# Substitutions in a minibinder against a PTS sugar transporter subunit IIA

The binder covers a mixed surface on subunit IIA of a PTS sugar transporter from Lactobacillales: a leucine-rich hydrophobic patch, a largely acidic helix, and a C-terminal tail bearing both nonpolar and acidic side chains. All structures and binding effects described here are computed, and none is measured.

Target sequence: MRHILIATHSTLAEGFKRAKELLVGTDQELKAICAYIDESDYTNQIDEFFENYDSNSEYIVLTDIFGGSVNQKIVIYKEKYNFRLITGVNLPLLLAIVLSPEPISDEDLLILIKDARESLKIVELDNSNSENEEDFLE

Starting binder sequence: QLFSSVLRAQRDQNELVRRTRAAYEPGDEELLQAAAAANARLVRKLKRDAKAELREMKARGIPRARLDTFMWASRSLARRMPEKMRLFPEELRQ

Modelled complex:
């Protein structure tokens, strides 16, 4: 079983969750934690995510800013639970993880991250790699 | 869910990698060449299966957002499958 948490400053995590539901459906559940949107303590939601922790399950946690308070708070949970913690999430990375068979090997995860980082680029007017349907996968 | 061609291609490549790792002995370059050739066949199969799946999705009226995502996922995987097969043999040789 795969458990995915997205935790961000503000409502970015909810945005990722809703985008994933639109684009690839609802079969993979995501927990979204939107930190600092009110006075509540978001760490209770991290505790809830790890409630009933099963060491035979695959746990993946995604955060927004490397070294930010949300990321740092979740790092503390690695003392007790075994999970992958990835920061600087973008939509391509989230979708690639959801679309990957269980479990994702360390090697595969590095490749997914590399591919996701290459999605962040300056868009050029040169259409040599057009995304149109007629030459799909040519 | 849809996207079956993408999920299947990943499972097939994982099995190819598992079998290759299990059979590998130092210096067996013939095994690694066979694995690369098998991976190339898997990539060609992905491309055929994804084109067929896209036609089916369009015929069923699947929303544009999911068509876009499927095409993106298929192109991403077609890029990543050769890369994995380039990196995997280097790892085995060490």
């Amino acid at each position: 079983m795969r458990h995915i948490l997205i935790a961000t400053h503000s409502t970015l995590a909810e945005g990722f969750k809703r985008a994933k539901e639109l684009l690839v459906g609802t079969d993979q559940e995501l927990k979204a934690i939107c930190a600092y949107i009110d006075e509540s303590d978001y760490t209770n939601q991290i505790d809830e995510f790890f409630e009933n922790y099963d060491s035979n399950s695959e746990y993946i946690v995604l955060t927004d800013i490397f070294g930010g308070s949300v990321n740092q708070k979740i790092v503390i949970y690695k003392e007790k639970y075994n999970f992958r913690l990835i920061t600087g999430v973008n939509l391509p990375l989230l979708l690639a993880i959801v679309l990957s068979p269980e479990p994702i090997s360390d090697e595969d995860l590095l490749i997914l991250i590399k591919d996701a980082r290459e999605s962040l680029k300056i868009v050029e007017l040169d259409n040599s790699n057009s995304e149109n349907e007629e030459d799909f996968l040519e | 869910q849809l996207f079956s061609s993408v999920l299947r291609a990943q499972r097939d490549q994982n099995e190819l990698v598992r079998r290759t790792r299990a059979a590998y002995e130092p210096g067996d370059e013939e095994l690694l060449q066979a694995a690369a050739a098998a991976n190339a066949r898997l990539v060609r199969k992905l491309k055929r299966d994804a084109k067929a799946e896209l036609r089916e999705m369009k015929a069923r009226g699947i929303p544009r957002a999911r068509l876009d995502t499927f095409m993106w996922a298929s192109r991403s995987l077609a890029r990543r499958m050769p890369e994995k097969m380039r990196l995997f043999p280097e790892e085995l040789r060490q």

The 94-residue binder reaches this surface with three helices. Each variant is built on, and compared with, the working design, meaning the best one so far. Substitutions always refer to binder residues.

## p.Leu7Asn + p.Arg80Lys + p.Glu91Leu

Leu7 in helix 1 touches target Leu99. In helix 3, Arg80 lies against target Ile111, Leu112 and Asp115, and Glu91 against Glu107. The substitutions leave the predicted hold on the target looser. Lys80 and Leu91 keep their neighbours, but Asn7 only grazes Leu99, and binder Ser76 loses its hydrogen bond to target Asp115. Reduced hydrophobic contact may contribute.

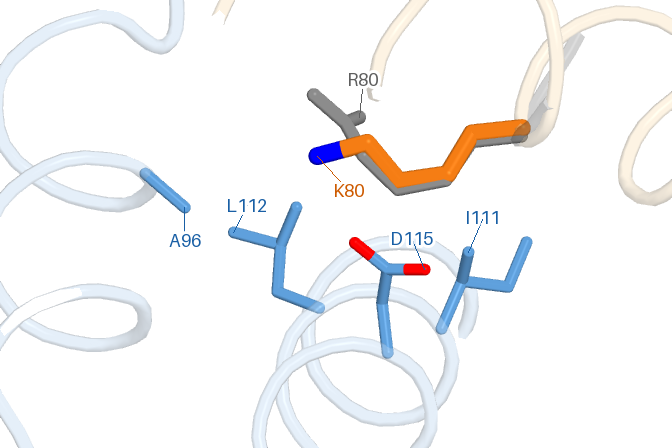
Close-up of p.Arg80Lys with target Ala96, Ile111, Leu112 and Asp115, showing the old side chain in gray, the new in orange and target residues in blue. Only one of the repeated predictions is pictured each time, with dashes for its possible hydrogen bonds; a bond that most other predictions lack is treated as absent in the text.

## p.Met71Lys

Met71 in helix 3 rests against Glu133 and Phe136 of the target tail. The substitution likely favors complex formation, and this variant becomes the working design. Lys71 keeps the Phe136 contact and forms a salt bridge with Glu133, which binder Arg64 gives up. Lysine plausibly suits both neighbours, offering a hydrocarbon stem to the ring and a positive tip to the acid.

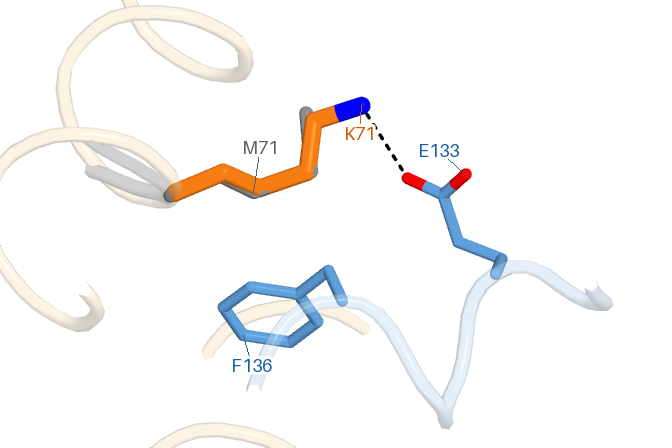
Position 71 in p.Met71Lys, with target Glu133 and Phe136.

## p.Arg66Thr + p.Arg80Asp + p.Glu83Gln

In helix 3, Arg66 hydrogen-bonds to the backbone of target Glu21 and Leu22 and touches Leu23. Arg80 meets target Ile111, Leu112 and Asp115, while Glu83 pairs with Lys114. The combination sharply reduces predicted binding. No reliable binding geometry emerges, so explanations are tentative: threonine may be too short, and Asp80 could repel target Asp115.

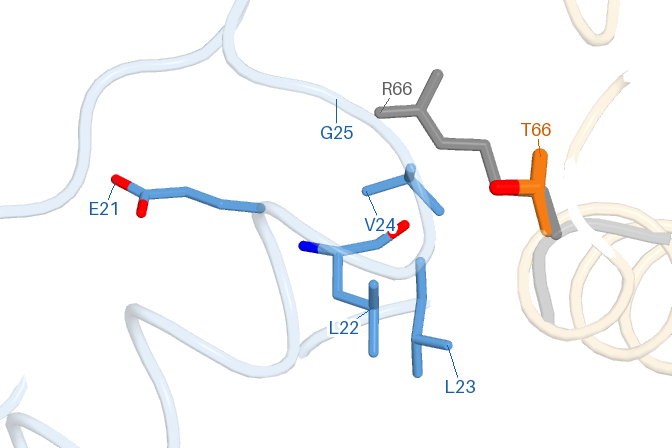
The p.Arg66Thr variant overlaid on the earlier design's pose, with target Glu21 to Gly25.

## p.Ser74Pro

Ser74 in helix 3 touches target Leu137. Proline here leaves the modelled hold looser. The Leu137 contact survives, while binder Leu7 shifts from target Leu99 to Pro101. Proline cannot donate a backbone hydrogen bond and may distort the helix.

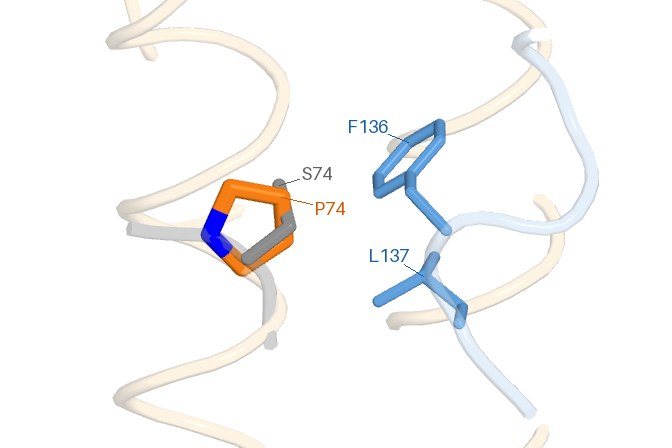
Position 74 in p.Ser74Pro, with target Phe136 and Leu137.

## p.Gln1Tyr + p.Leu2Phe + p.Lys71Glu

At the binder's N-terminus, Gln1 has no lasting partner and Leu2 brushes target Val24 and Gly25. Lys71 engages target Glu133 and Phe136. These substitutions likely disfavor complex formation strongly. The new aromatic residues make little or no contact, and Glu71 exchanges both partners for target Leu137. Charge reversal beside the acidic tail is the most plausible cause, although it is not tested alone.

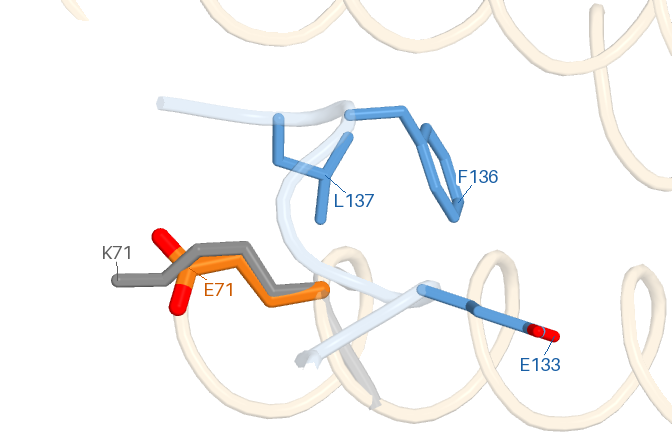
Position 71 in p.Lys71Glu, with target Glu133, Phe136 and Leu137.

## p.Ala65Asp + p.Thr69Asp + p.Arg75Ile

Along helix 3, Ala65 touches target Leu22 and Thr69 touches Leu23. Arg75 lies against target Phe136 and Leu137, hydrogen-bonding to the Phe136 backbone. The computed effect is a large reduction in binding, and the complex cannot be modelled with confidence. Burying aspartates against leucines is probably costly, and isoleucine cannot reproduce arginine's hydrogen bond.

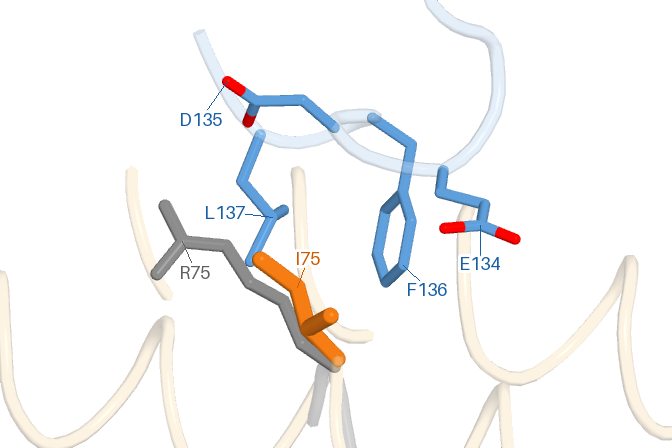
Position 75 in p.Arg75Ile, with target Glu134, Asp135, Phe136 and Leu137.

## p.Phe3Tyr + p.Gln10Glu + p.Lys47Pro

Phe3, in the N-terminal loop, contacts target Val24 and Leu99. Gln10 in helix 1 hydrogen-bonds to the target Leu99 backbone and touches Pro101, and Lys47 in helix 2 meets target Leu137. The predicted hold becomes much looser. Tyr3 adds a hydrogen bond to the target Leu23 backbone, but Glu10 loses the one to Leu99. Glutamate lacks glutamine's amide donor, and Pro47 may disturb its helix.

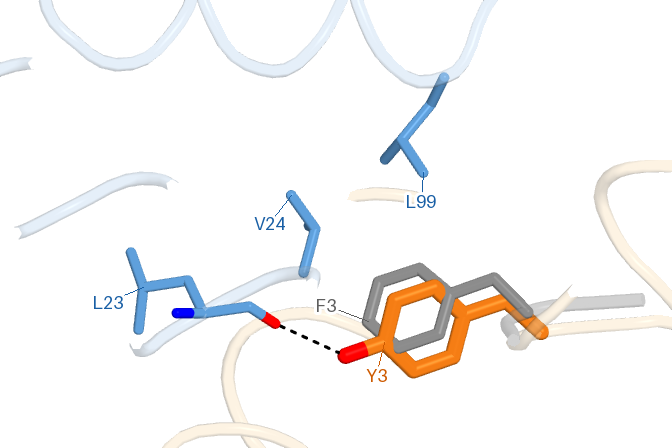
Position 3 in p.Phe3Tyr, with target Leu23, Val24 and Leu99.

## p.Arg80Leu

Arg80 spans target Ile111, Leu112 and Asp115. Replacing it with leucine likely leaves complex formation about unaffected. Leu80 touches only Asp115, and binder Ser76 loses its hydrogen bond to that residue. The missing contacts therefore appear dispensable in this setting.

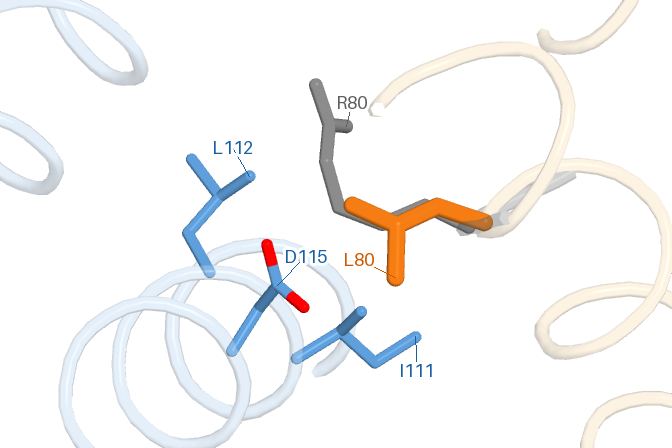
Position 80 in p.Arg80Leu, with target Ile111, Leu112 and Asp115.

## p.Ala50Val + p.Arg66Gln + p.Ser76Arg

Ala50 in helix 2 grazes target Phe136 and Leu137, Arg66 bonds to the backbone of target Glu21 and Leu22, and Ser76 in helix 3 bonds to target Asp115. Together the substitutions greatly reduce expected binding. Val50 has no stable partner, Gln66 loses the Glu21 bond, and Arg76 only skims the target. Binder Glu83 also parts from target Lys114, and binder Lys84 and Leu87 from target Ile111, suggesting that the bulky arginine displaces helix 3.

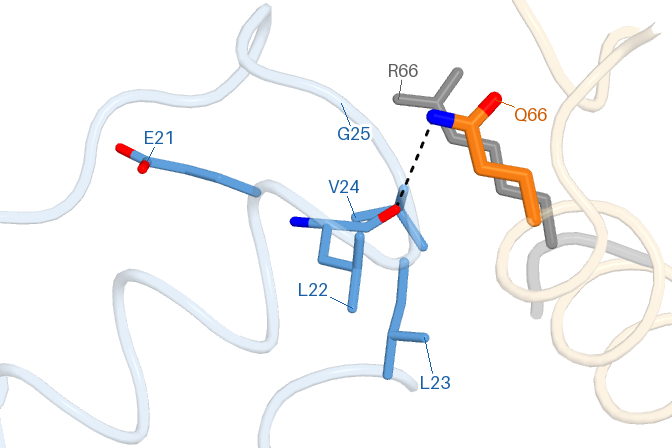
Position 66 in p.Arg66Gln, with target Glu21 to Gly25.

## p.Arg11Gln

Arg11 in helix 1 rests against target Pro101. Glutamine leaves the predicted hold about as it was. Gln11 keeps the contact, and binder Leu7 moves from target Leu99 to Pro101. Contact with a proline ring presumably needs no charge.

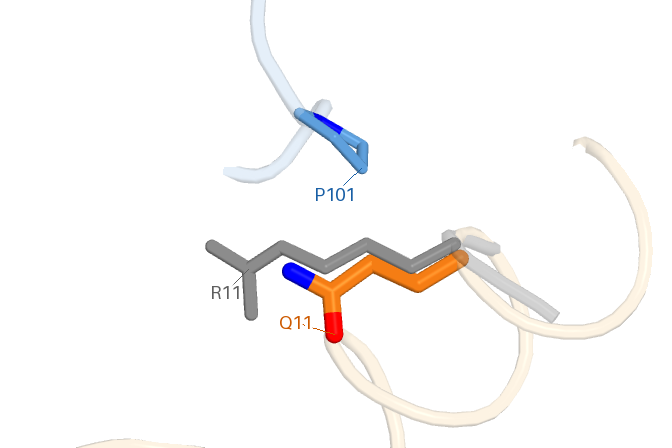
Position 11 in p.Arg11Gln, with target Pro101.

## p.Glu83Gln + p.Lys84Glu + p.Glu91Asp

Late in helix 3, Glu83 forms a salt bridge with target Lys114, Lys84 pairs with target Asp108 and touches Ile111, and Glu91 sits near target Glu107. The set likely disfavors complex formation by a wide margin. Those salt bridges disappear, Glu84 faces the like charge of Asp108, and Asp91 stays near Glu107. Binder Arg80 gains a bridge to target Asp115, but this apparently cannot offset the poorer charge matching.

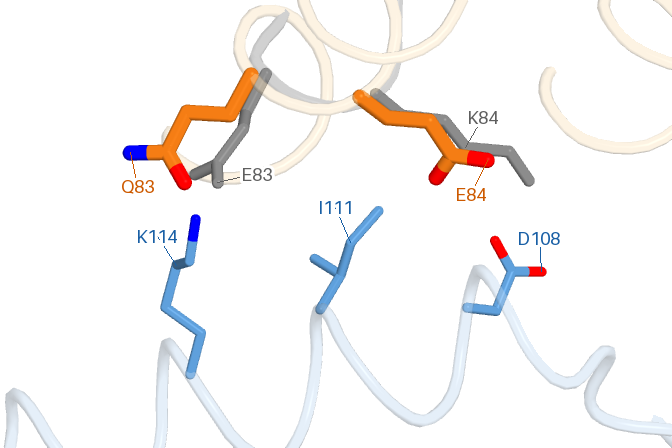
Close-up of p.Lys84Glu and p.Glu83Gln, with target Asp108, Ile111 and Lys114.

## p.Leu67Ile

Leu67 in helix 3 makes no persistent contact with the target. The substitution essentially leaves predicted binding as it was. Ile67 also stays clear, and binder Ala65 loses touch with target Leu22. A conservative exchange outside the contact surface would be expected to matter little.

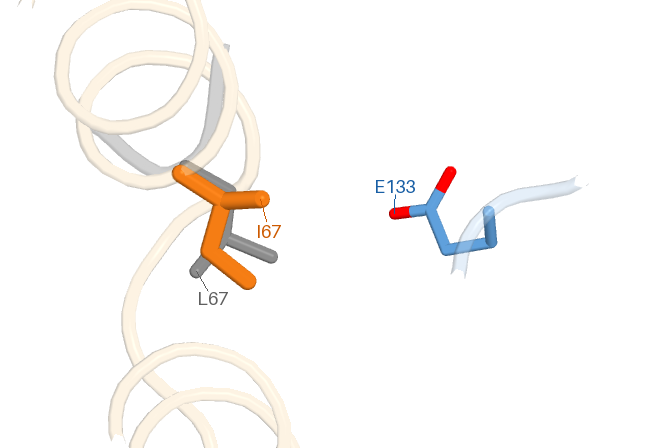
Position 67 in p.Leu67Ile, with target Glu133.

## p.Leu2Val + p.Arg66Lys + p.Arg80Glu

Leu2 brushes target Val24 and Gly25, Arg66 bonds to the target backbone at Glu21 and Leu22, and Arg80 adjoins target Ile111, Leu112 and Asp115. The computed hold is far looser, with no dependable placement of the binder. Lysine retains the charge at position 66 but lacks arginine's broad hydrogen-bonding head. Glu80 may also repel target Asp115, and the effects cannot be separated.

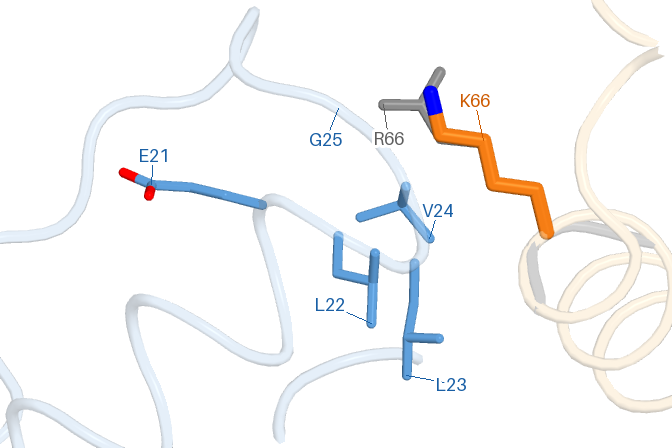
The p.Arg66Lys variant overlaid on the earlier design's pose, with target Glu21 to Gly25.

## p.Leu54Tyr

Leu54 in helix 2 lies against target Phe136. Tyrosine likely leaves complex formation largely unaffected. Tyr54 retains Phe136, reaches target Glu134 and hydrogen-bonds to Glu133. The added contacts bring no predicted gain, perhaps because these acids are already well solvated by water.

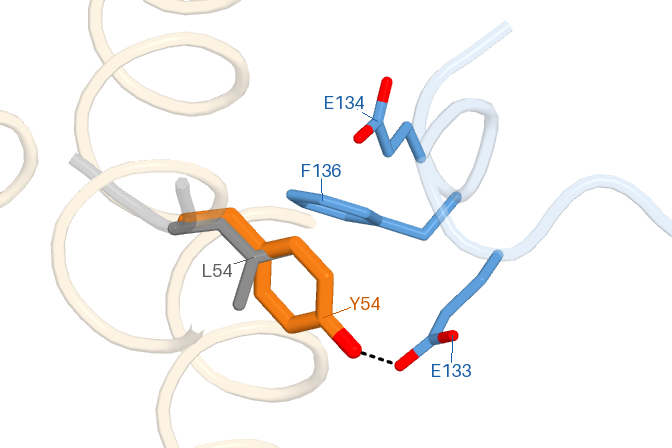
Position 54 in p.Leu54Tyr, with target Glu133, Glu134 and Phe136.

## p.Leu7Ser

Leu7 makes a hydrophobic contact with target Leu99. Serine here reduces predicted binding. Ser7 only grazes target Pro101, and binder Gln10 loses its hydrogen bond to the Leu99 backbone. A small polar residue probably seats helix 1 poorly, consistent with the earlier variant containing Asn7.

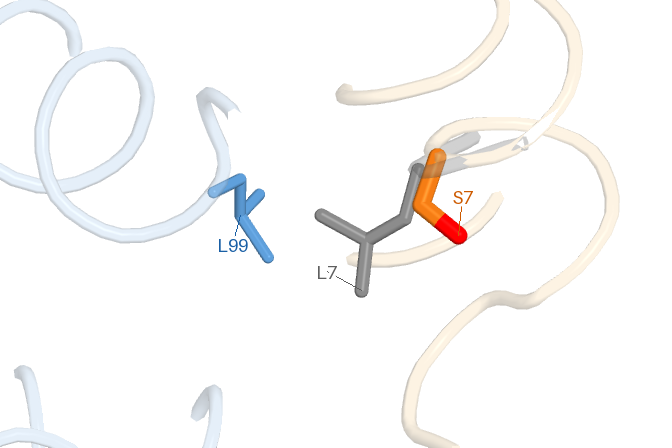
Position 7 in p.Leu7Ser, with target Leu99.

## p.Phe3His + p.Leu7Ile + p.Arg66Asp

Phe3 and Leu7 share target Leu99, Phe3 also touches target Val24, and Arg66 bonds to the backbone of target Glu21 and Leu22. The substitutions leave the predicted hold much looser, and the binder's position is uncertain. Histidine is less hydrophobic than phenylalanine, and aspartate cannot donate hydrogen bonds to backbone carbonyls. Either could contribute.

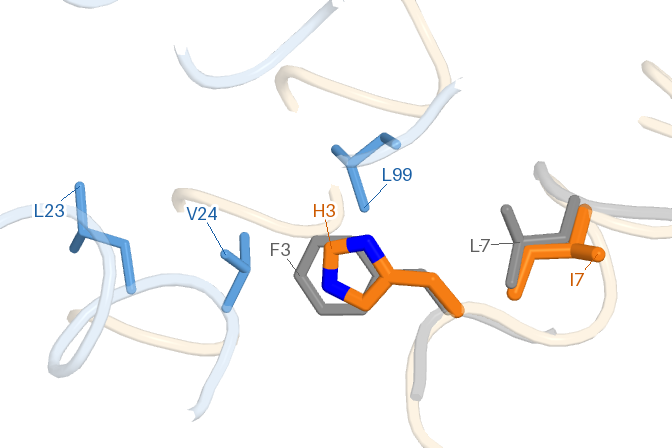
The variant with p.Phe3His and p.Leu7Ile overlaid on the earlier design's pose, with target Leu23, Val24 and Leu99.

## p.Phe3Pro + p.Leu7His + p.Ala65Val

Phe3 contacts target Val24 and Leu99, Leu7 contacts Leu99, and Ala65 meets target Leu22. This combination likely disfavors complex formation markedly. Val65 keeps its partner, but Pro3 disengages, His7 shifts to target Pro101, and binder Gln10 loses its backbone hydrogen bond. Uncovering target Leu99 is a plausible explanation.

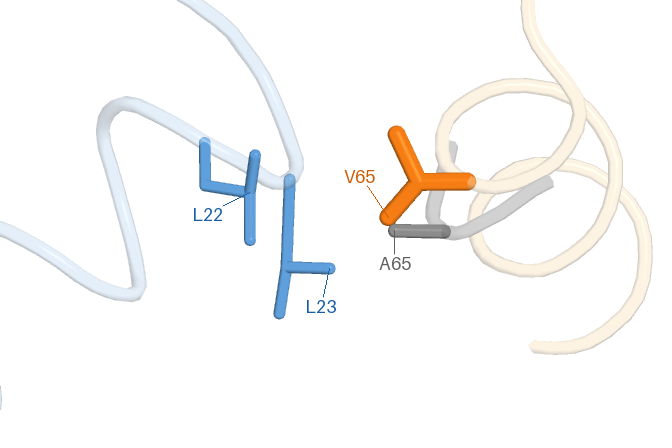
Position 65 in p.Ala65Val, with target Leu22 and Leu23.

## p.Glu25Ser + p.Leu46Phe + p.Ser74Ala

Glu25 in a loop and Leu46 in helix 2 have no regular target partners, while Ser74 touches target Leu137. The substitutions boost predicted binding, and the variant becomes the working design. Ser25 and Phe46 remain outside the interface. Ala74 touches both target Phe136 and Leu137, binder Lys51 gains contact with Phe136, and binder Arg80 pairs with target Asp115. Alanine favors helices and suits nonpolar neighbours, but the other substitutions could act through the fold, so none can be credited alone.

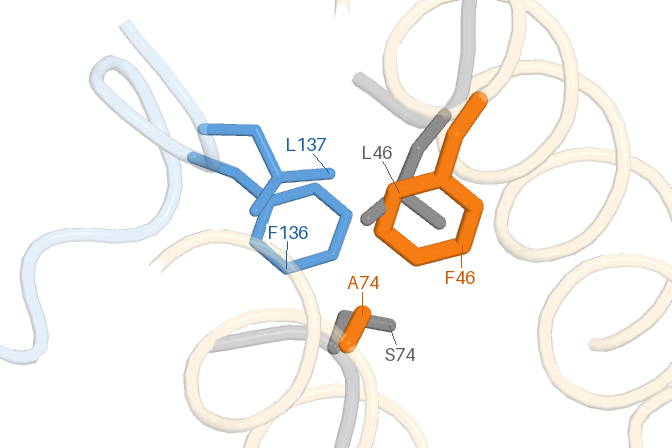
Close-up of p.Ser74Ala and p.Leu46Phe, with target Phe136 and Leu137.

## p.Ala50Lys + p.Arg66Gln + p.Glu83Ile

Ala50 skims target Phe136 and Leu137, Arg66 bonds to the backbone of target Glu21 and Leu22, and Glu83 pairs with target Lys114 close to Asp115. The modelled hold is far looser. Lys50 and Ile83 find no stable partners, Gln66 loses the Glu21 bond, and binder Lys47 and Lys51 release the target tail. New contacts near the binder's C-terminus apparently fail to compensate.

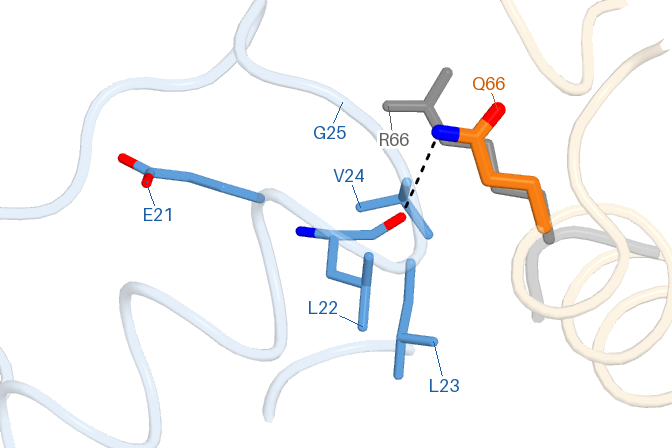
Position 66 in p.Arg66Gln, with target Glu21 to Gly25.

## Final design and interface requirements

The best design carries p.Glu25Ser + p.Leu46Phe + p.Met71Lys + p.Ser74Ala. It is predicted to bind better than the starting design, with a confidently modelled interface.

Final binder sequence: QLFSSVLRAQRDQNELVRRTRAAYSPGDEELLQAAAAANARLVRKFKRDAKAELREMKARGIPRARLDTFKWAARSLARRMPEKMRLFPEELRQ

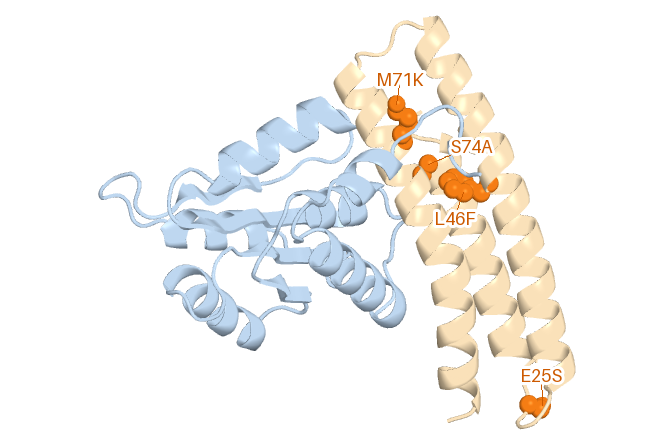
The final complex, with the target in pale blue, the binder in pale orange and side chains that differ from the start as orange spheres.

At the hydrophobic patch, the predictions favor large nonpolar residues at binder positions 3 and 7, covering target Val24 and Leu99, with Gln10 bonding to the target backbone. Binder Trp72 touches target Pro92 and Leu95 but is never varied. Arginine appears preferable at binder position 66, although its replacements all accompany other substitutions.

At the target tail, the predictions favor lysine at binder position 71 and a small, helix-compatible residue at 74, beside target Phe136 and Leu137. In the final model Lys71 retains only its Phe136 contact, while binder Lys58 and Lys51 pair with target Glu133 and Glu138. Along the acidic helix, complementary charges appear useful: binder Arg79 with target Asp115, binder Lys84 with target Asp108, and binder Glu83 with target Lys114.

Binder positions 11, 54, 67 and 80 each tolerate the single substitution tested. The predictions argue against proline at 74 and a small polar residue at 7. Less directly, the combined variants caution against bulk at 76 and against acids facing the target's leucines or acidic residues.